# Nanobody design against a Planifilum acetyltransferase

The target is a ribosomal-protein-serine acetyltransferase from Planifilum, and the sequence used may represent one domain of it. The binding site spans helix, strand and loop, combining nonpolar side chains, charged groups and accessible backbone.

Target sequence: MLTIPVDRCTQLRLLEMSHAQAMFRLVASNRDHLRPWLPWVDRMRVESDAENYILRSLGRFSAGTEAHFGIWFREMLAGSITVERIDAWNRVAEIGYWLGKEFVGKGIMRRSAAALIDYLIEKRAINRIEIRCTPANISSQAIPLSLGFRMEGTLREAAYLKGRFHDHLLFAITAEEWKRRKQGEEETQCLPAGGPSELPGR

Starting nanobody (VHH): QVQLQESGGGLVQAGGSLRLSCAASGSISSDYYLTWYRQAPGKQREWVATMDGGGDTSYASSVEGRFTLSRDNAKNTVYLQMNSLKPEDTAVYYCNLDLVIVEYWGQGTQVTVSS

A model of the two together, with the target as the first chain:
């Protein structure tokens, strides 16, 4: 299946049926963390629900409408990043993502999003990447902001969640802006176990 | 699963016409790029024409004015109308369906233009 390298410790793998148990376990152990933003988590109640989710995701990939990746960090499923909408005419893609609580704050999502965006722009001729976040979801917003996206506006009542309508903030970046940003970006690495940090500045 | 089937090839005299079809089986996005390529014996595959996601068309200079793309979205089919055919148009014609994150190729259909 399609695999996109992120760094020495992380890769994106297109979801496949063999991932169902890992996905179900990650979702089931993270429901409270994910529920505020992701209405589907409470509908995934048994492993076969994850199997059905993956089966639908693979059908959408084959049809060219979506692509659902697991984020694998040190061979553990850490979360997901998805191409949620593709506009081939205008060469636009929208992405969405989530991480399990144990994986937040490690730069995993920022690097994973950067790798997917790079793939879409460099390999698939996408010109514009969009991310939509609710205003209350500050951690989700941090990803496009850290990657140099422009906040282009508020899409009023663009999401229906638990019986209420919520706004979306629209973030976008163009291929030209992305390529310019990359020329100035420092390399990111997975830290060695047990030693002092060798990360670039925090 | 998506499969592409080209049809409409054959033998025709110079100055004649053929219409090639590229039909996609399976469920696909209505928003796609479809490209015809051709390959003559002993030559590199060359681009012929592309229809983009919005329906705009572009053509190689060697075929412009003679070849026309059209589509029938209800049948998931794109057509290449080839008029004023020349012996140098003789080739296997391939369609490529680019859905951005995934692409598909047909098996090819032979076009032979006799002088």
């Amino acid at each position: 299946m399609l695999t996109i390298p992120v760094d020495r410790c992380t890769q994106l793998r297109l979801l496949e049926m063999s991932h169902a148990q890992a996905m179900f376990r990650l979702v089931a152990s993270n429901r409270d963390h994910l529920r505020p933003w992701l209405p589907w988590v409470d509908r995934m109640r048994v492993e076969s629900d994850a199997e059905n989710y993956i089966l639908r995701s693979l059908g959408r990939f084959s049809a060219g409408t979506e692509a659902h990746f697991g984020i694998w960090f040190r061979e553990m499923l850490a979360g997901s990043i998805t191409v949620e909408r593709i506009d081939a005419w205008n060469r636009v893609a929208e992405i969405g993502y989530w991480l399990g609580k144990e994986f937040v704050g490690k730069g995993i999502m920022r690097r994973s999003a950067a790798a997917l965006i790079d793939y879409l722009i460099e390999k698939r001729a996408i010109n514009r990447i969009e991310i939509r976040c609710t205003p209350a979801n500050i951690s989700s917003q941090a990803i496009p902001l850290s990657l140099g996206f422009r906040m282009e506006g508020t899409l009023r009542e663009a999401a229906y969640l638990k019986g209420r309508f919520h706004d979306h903030l629209l973030f976008a970046i163009t291929a030209e802006e992305w390529k310019r940003r990359k020329q100035g970006e420092e390399e990111t690495q997975c830290l060695p176990a047990g030693g002092p940090s060798e990360l670039p500045g925090r | 699963q998506v499969q592409l089937q080209e049809s409409g090839g054959g033998l025709v005299q110079a100055g004649g016409s053929l219409r090639l079809s590229c039909a996609a089986s399976g469920s696909i996005s209505s928003d796609y790029y479809l490209t015809w390529y051709r390959q003559a014996p002993g030559k590199q595959r060359e681009w012929v024409a592309t229809m983009d996601g919005g329906g705009d068309t572009s053509y190689a200079s060697s075929v412009e004015g003679r070849f026309t793309l059209s589509r029938d979205n209800a049948k998931n089919t794109v057509y290449l109308q080839m008029n004023s055919l020349k012996p140098e148009d003789t080739a296997v014609y391939y369609c490529n369906l680019d859905l951005v994150i995934v692409e598909y190729w047909g098996q090819g259909t032979q076009v032979t233009v006799s002088s």

Residues are numbered sequentially along each chain, without an antibody numbering scheme. All structures and binding outcomes here are computed predictions, and none comes from an experiment.

In the starting model, CDR3 residues L99 to V102 lie across a largely nonpolar target surface that includes F61, G64, A67, I86 and I126. Binder D98 and E103 form salt bridges with target R124, while CDR1 meets target A63 and A88, and CDR2 rests against target W89. Each round modifies the baseline, meaning the best design so far.

## 1. Y33R/D52I

With Y33R/D52I, the nanobody is predicted to bind better, and both substitutions enter the baseline. In CDR1, Y33 lies against target A88 and hydrogen-bonds to its backbone, whereas R33 finds no steady partner. In CDR2, I52 touches target W89 just as D52 does. A hydrocarbon may suit that indole ring better than a carboxylate, but the two substitutions' effects cannot be separated.

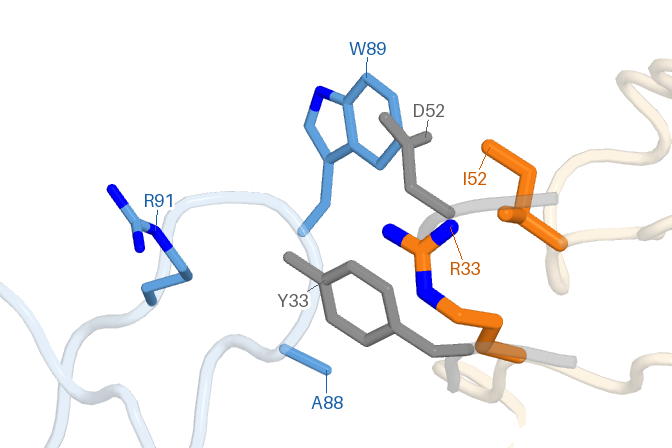
Y33R/D52I near target A88, W89 and R91, with old side chains in gray, new ones in orange and target residues in blue. Each close-up shows one of several predicted models, with close polar atoms joined by dashes; a bond that most other predictions lack is treated as absent in the text.

## 2. I28L/I52Y/L99F

The I28L/I52Y/L99F variant is predicted to bind far worse and is discarded. In the baseline, I28 of CDR1 grazes target A63, I52 meets target W89, and L99 of CDR3 covers target A63 and G64. The variant cannot be placed reliably on the target. Its larger aromatic side chains may crowd the interface, although any of the substitutions could be responsible.

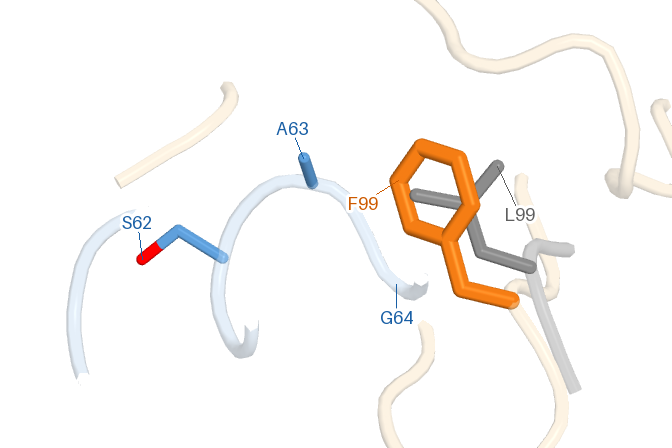
L99F beside target S62, A63 and G64.

## 3. V100L/Y104S

Predicted binding is far worse with V100L/Y104S, so the baseline stands. Both sites lie in CDR3, where V100 nestles among target I86, A88 and I126, and Y104 hydrogen-bonds to the backbone of target S62. No dependable complex emerges. Leucine may be too long for the space valine fills, or serine too short to replace tyrosine.

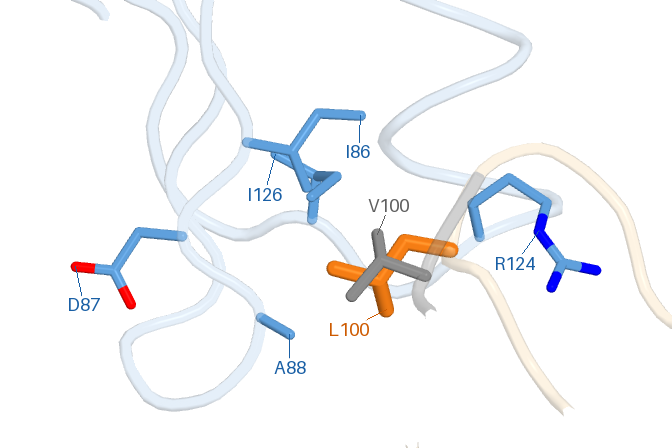
V100L among target I86, D87, A88, R124 and I126.

## 4. S29N/I101V/Y104E

Together, S29N/I101V/Y104E give a design predicted to bind far worse, and none is retained. Baseline S29 in CDR1 forms a backbone-to-backbone hydrogen bond with target A63. In CDR3, I101 contacts target F61, G64, A67 and I86, while Y104 bonds to target S62. Neighbouring contacts are thus put at risk together, and without a reliable model the cause remains open.

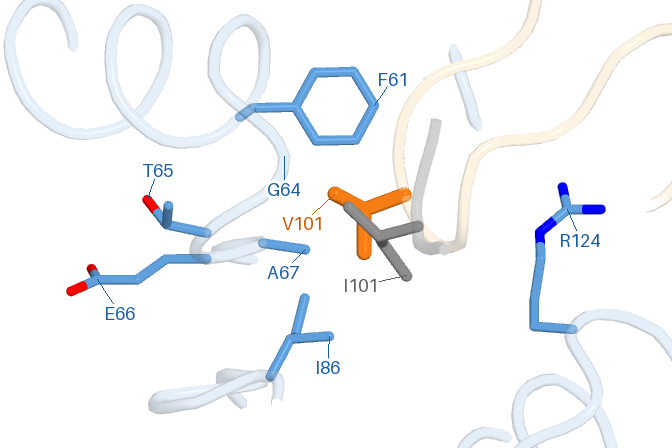
I101V with target F61, G64, T65, E66, A67, I86 and R124.

## 5. D31N/I101V/E103W

The D31N/I101V/E103W variant is predicted to bind better and becomes the baseline. In CDR1, D31 sits near the similarly charged target D87. Neutral N31 instead hydrogen-bonds to that aspartate and to the backbone of target A88 and W89, plausibly turning repulsion into attraction.

In CDR3, V101 keeps target F61, A67 and I86 as partners and exchanges G64 for V83. E103 has no steady contact in the preceding baseline, but W103 lies against target R124, a pairing that can allow a cation–π interaction. No substitution can be credited alone, though I101V, also present in round 4, is evidently tolerated here.

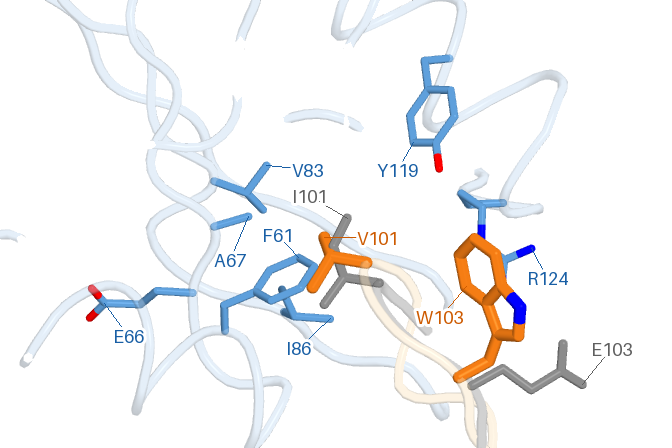
I101V/E103W with target F61, E66, A67, V83, I86, Y119 and R124.

## 6. I52V/V102A

After I52V/V102A, the nanobody is predicted to bind worse, and the pair is dropped. V52 rests on target W89, which I52 only brushes in this baseline, and A102 in CDR3 keeps valine's contact with target F61. Binder D56 and V101 gain contacts, but N31 loses its packing against target W89 and its bonds to the backbone of target A88 and W89. That loss, or alanine's smaller nonpolar surface, may explain the decline.

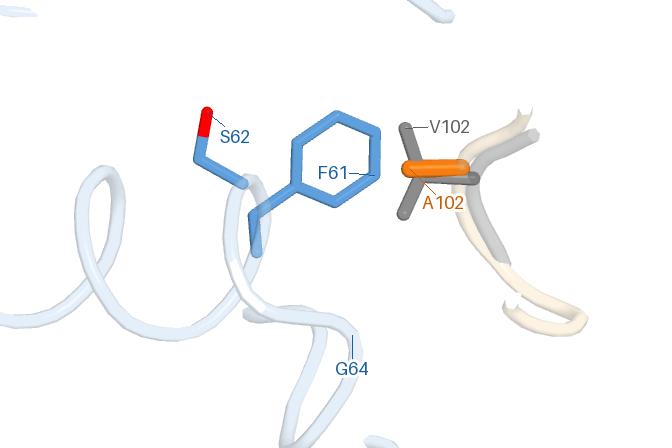
V102A beside target F61, S62 and G64.

## 7. Y32I/Y104N

The baseline is kept over Y32I/Y104N, which is predicted to bind far worse. Y32 in CDR1 only skims target A88 and W89, while Y104 bonds to the backbone of target S62. The variant has no trustworthy placement. Repeated losses when Y104 is replaced suggest that its reach or ring matters, although Y32 could also support its own loop.

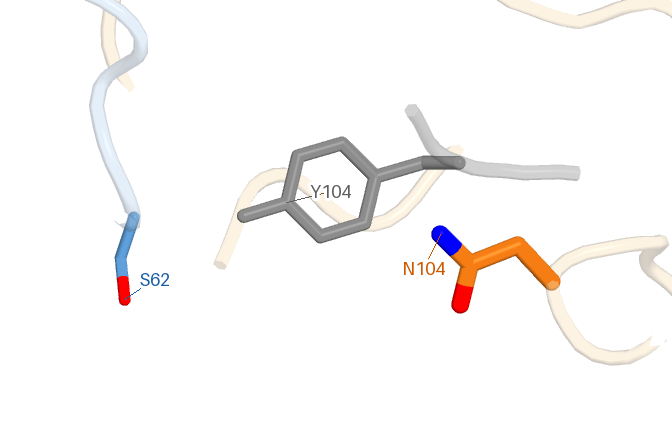
Y104N near target S62, with the variant superimposed on the baseline pose.

## 8. S29T/Y104G

Far worse binding is predicted for S29T/Y104G, leaving the baseline unchanged. The complex cannot be modelled with confidence. Threonine adds a branch beside the backbone bond from binder S29 to target A63, and glycine removes the side chain near target S62 while probably loosening CDR3. Suspicion again falls on Y104, but its effect is not isolated.

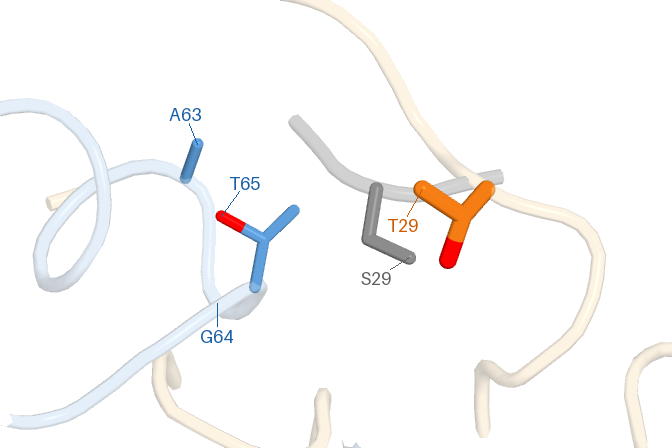
S29T near target A63, G64 and T65, with the variant overlaid on the baseline pose.

## 9. I28T/S30T

The I28T/S30T design is predicted to bind about as well as the baseline and is not adopted. In CDR1, T28 grazes target A63 as isoleucine does, while T30 loses serine's faint contact with target W89. Both original side chains appear peripheral in this pose, which would account for the tolerance.

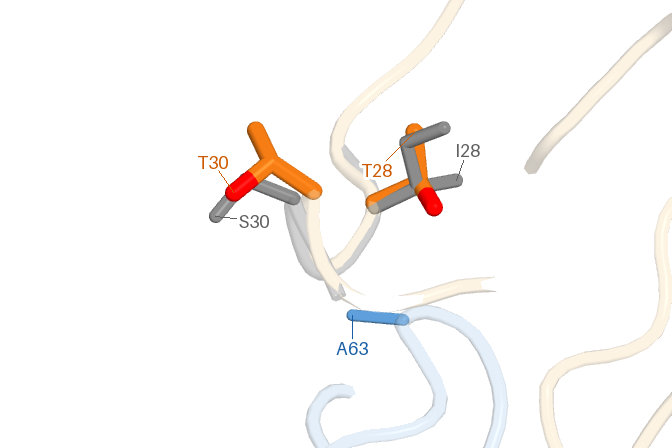
I28T/S30T with target A63.

## 10. S30N/N31F

Predicted binding stays about the same with S30N/N31F, so the baseline remains. F31 gives up asparagine's hydrogen bonds and only brushes target A88 and W89, but N30, replacing a marginal serine, bonds to the backbone of target I86, A88 and W89. Binder Y32 gains contact with target R91 and A125, while binder S29 loses its bond to target A63. The gains and losses may cancel, with one amide standing in for its neighbour.

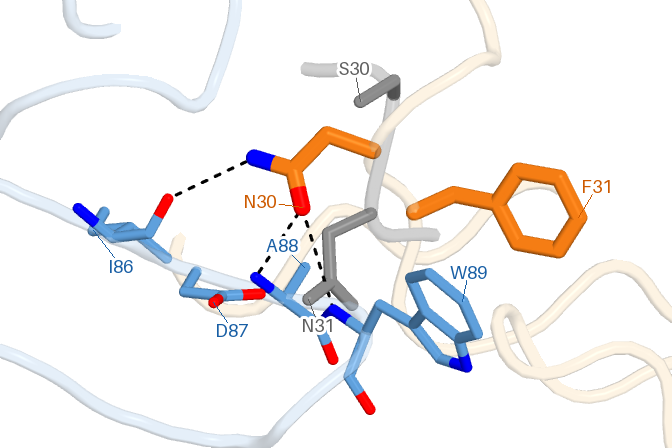
S30N/N31F near target I86, D87, A88 and W89, with the old binder overlaid on the new pose.

## 11. S30N/G54P

With S30N/G54P, the design is predicted to bind far better, and both substitutions are carried forward. P54 in CDR2 sits against target W89, which glycine scarcely reaches, whereas N30 touches it as lightly as serine does. Elsewhere, binder I28 settles onto target A63, and binder R33 gains hydrogen bonds to the backbone of target R124 and A125. Proline may supply nonpolar surface and stiffen CDR2, but a contribution from S30N cannot be excluded.

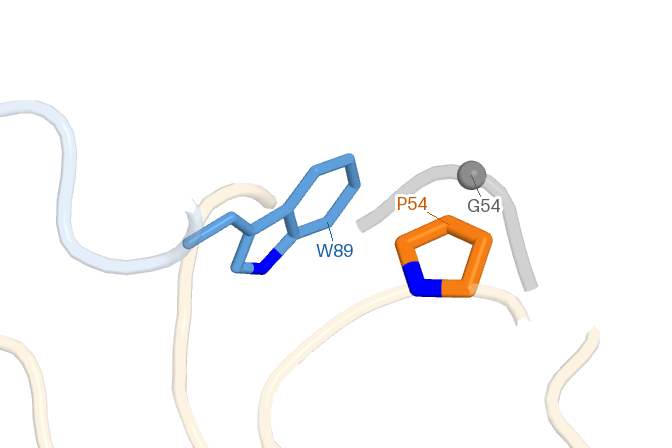
G54P beside target W89.

## 12. I28Y/Y32H/I52L

The combination I28Y/Y32H/I52L is predicted to bind far worse and is set aside. Baseline I28 lies against target A63, and both Y32 and I52 hydrogen-bond through their backbones to target W89. No reliable pose results. Tyrosine may be too bulky at position 28, or the other substitutions may displace the loops around the target tryptophan.

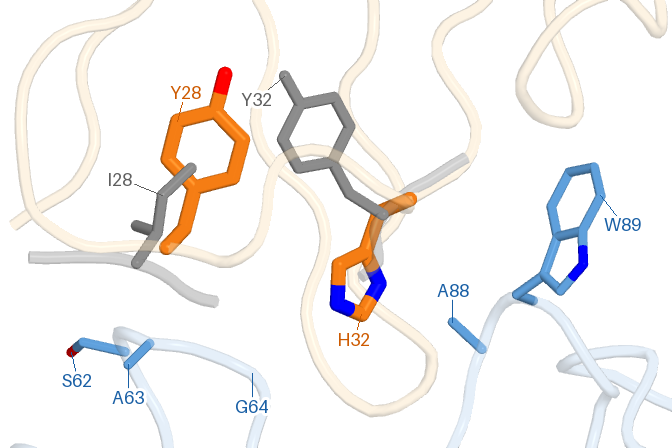
I28Y/Y32H with target S62, A63, G64, A88 and W89.

## 13. S29V/G53L/V101W

For S29V/G53L/V101W, predicted binding is far worse, and the baseline holds. Binder S29 bonds to target A63, G53 in CDR2 skirts target W89, and V101 fits among target F61, A67, V83 and I86. Tryptophan could overfill a space that accepts valine or isoleucine. However, every substitution here adds bulk, and there is no dependable structure to distinguish their effects.

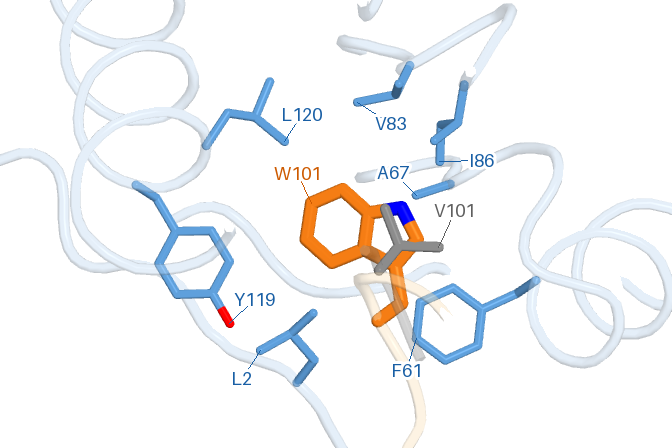
V101W among target L2, F61, A67, V83, I86, Y119 and L120.

## 14. N31D/R33Y

Restoring two starting residues through N31D/R33Y gives a design predicted to bind far worse, which is not kept. Its placement is uncertain. D31 would return a negative charge beside target D87, where N31 hydrogen-bonds, and Y33 is unlikely to reproduce arginine's bonds to the backbone of target A88, R124 and A125. The starting design docks with both residues, so their cost seems to depend on the intervening substitutions.

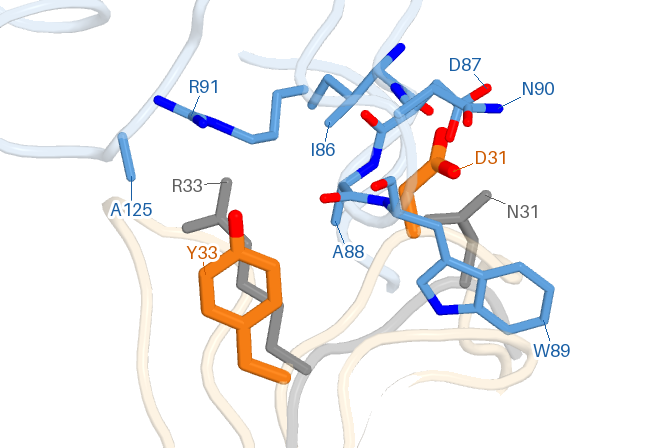
N31D/R33Y near target I86, D87, A88, W89, N90, R91 and A125, with the variant superimposed on the baseline pose.

## 15. G53F/L99F

The G53F/L99F variant is predicted to bind far worse and is rejected. Baseline G53 lightly touches target W89, and L99 lies over target G64. The variant yields no convincing complex, perhaps because a phenyl ring lacks room at one site or both. L99F also features in round 2, and loss of G53 in round 13, so both remain suspect.

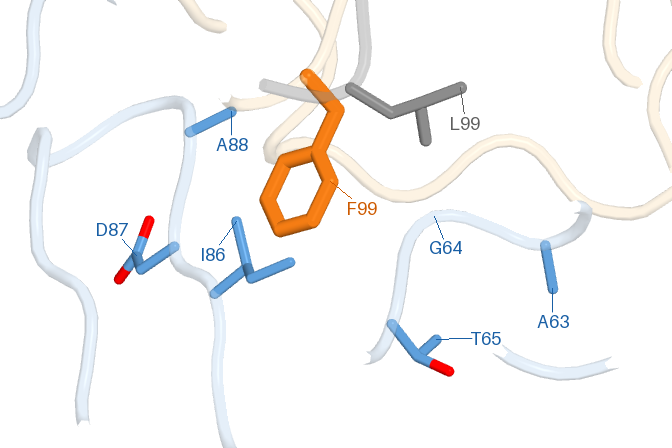
L99F near target A63, G64, T65, I86, D87 and A88, with the variant overlaid on the baseline pose.

## The resulting design and the target's preferences

The best design is that of round 11. It carries S30N/D31N/Y33R/D52I/G54P/I101V/E103W and is predicted to bind far better than the start, with a confidently modelled interface.

Final sequence: QVQLQESGGGLVQAGGSLRLSCAASGSISNNYRLTWYRQAPGKQREWVATMIGPGDTSYASSVEGRFTLSRDNAKNTVYLQMNSLKPEDTAVYYCNLDLVVVWYWGQGTQVTVSS

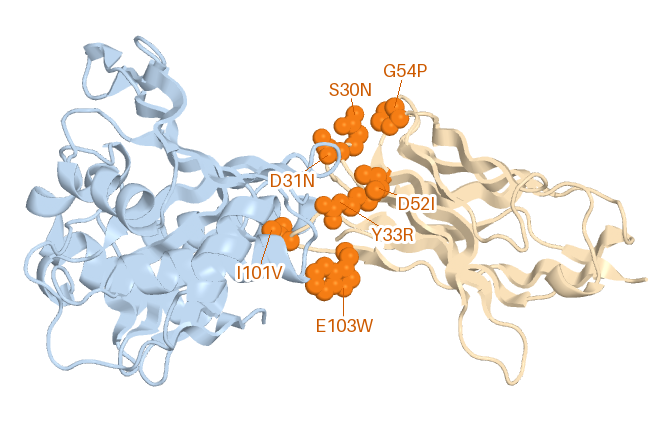
The final complex, with the target in pale blue, the binder in pale orange and side chains that differ from the start as orange spheres.

The predictions favor an aliphatic CDR3 core, with L99, V100, V101 and V102 covering the target surface around F61, G64 and I86. Flanking it, acidic D98 and aromatic W103 engage target R124, and Y104 bonds to the backbone of target S62.

In CDR1, they favor S29 against the backbone of target A63, a neutral amide at position 31 beside target D87, and arginine at 33 to donate hydrogen bonds to the target backbone. Target W89 is surrounded by binder N31, P54 and framework R71, together with the backbones of Y32 and I52.

The models disfavor designs with larger side chains at binder positions 53 and 99 to 101, alanine at 102, an acid at 31, or a replacement for I52 or Y104. Because every round combines substitutions, each of these single-position preferences remains an inference.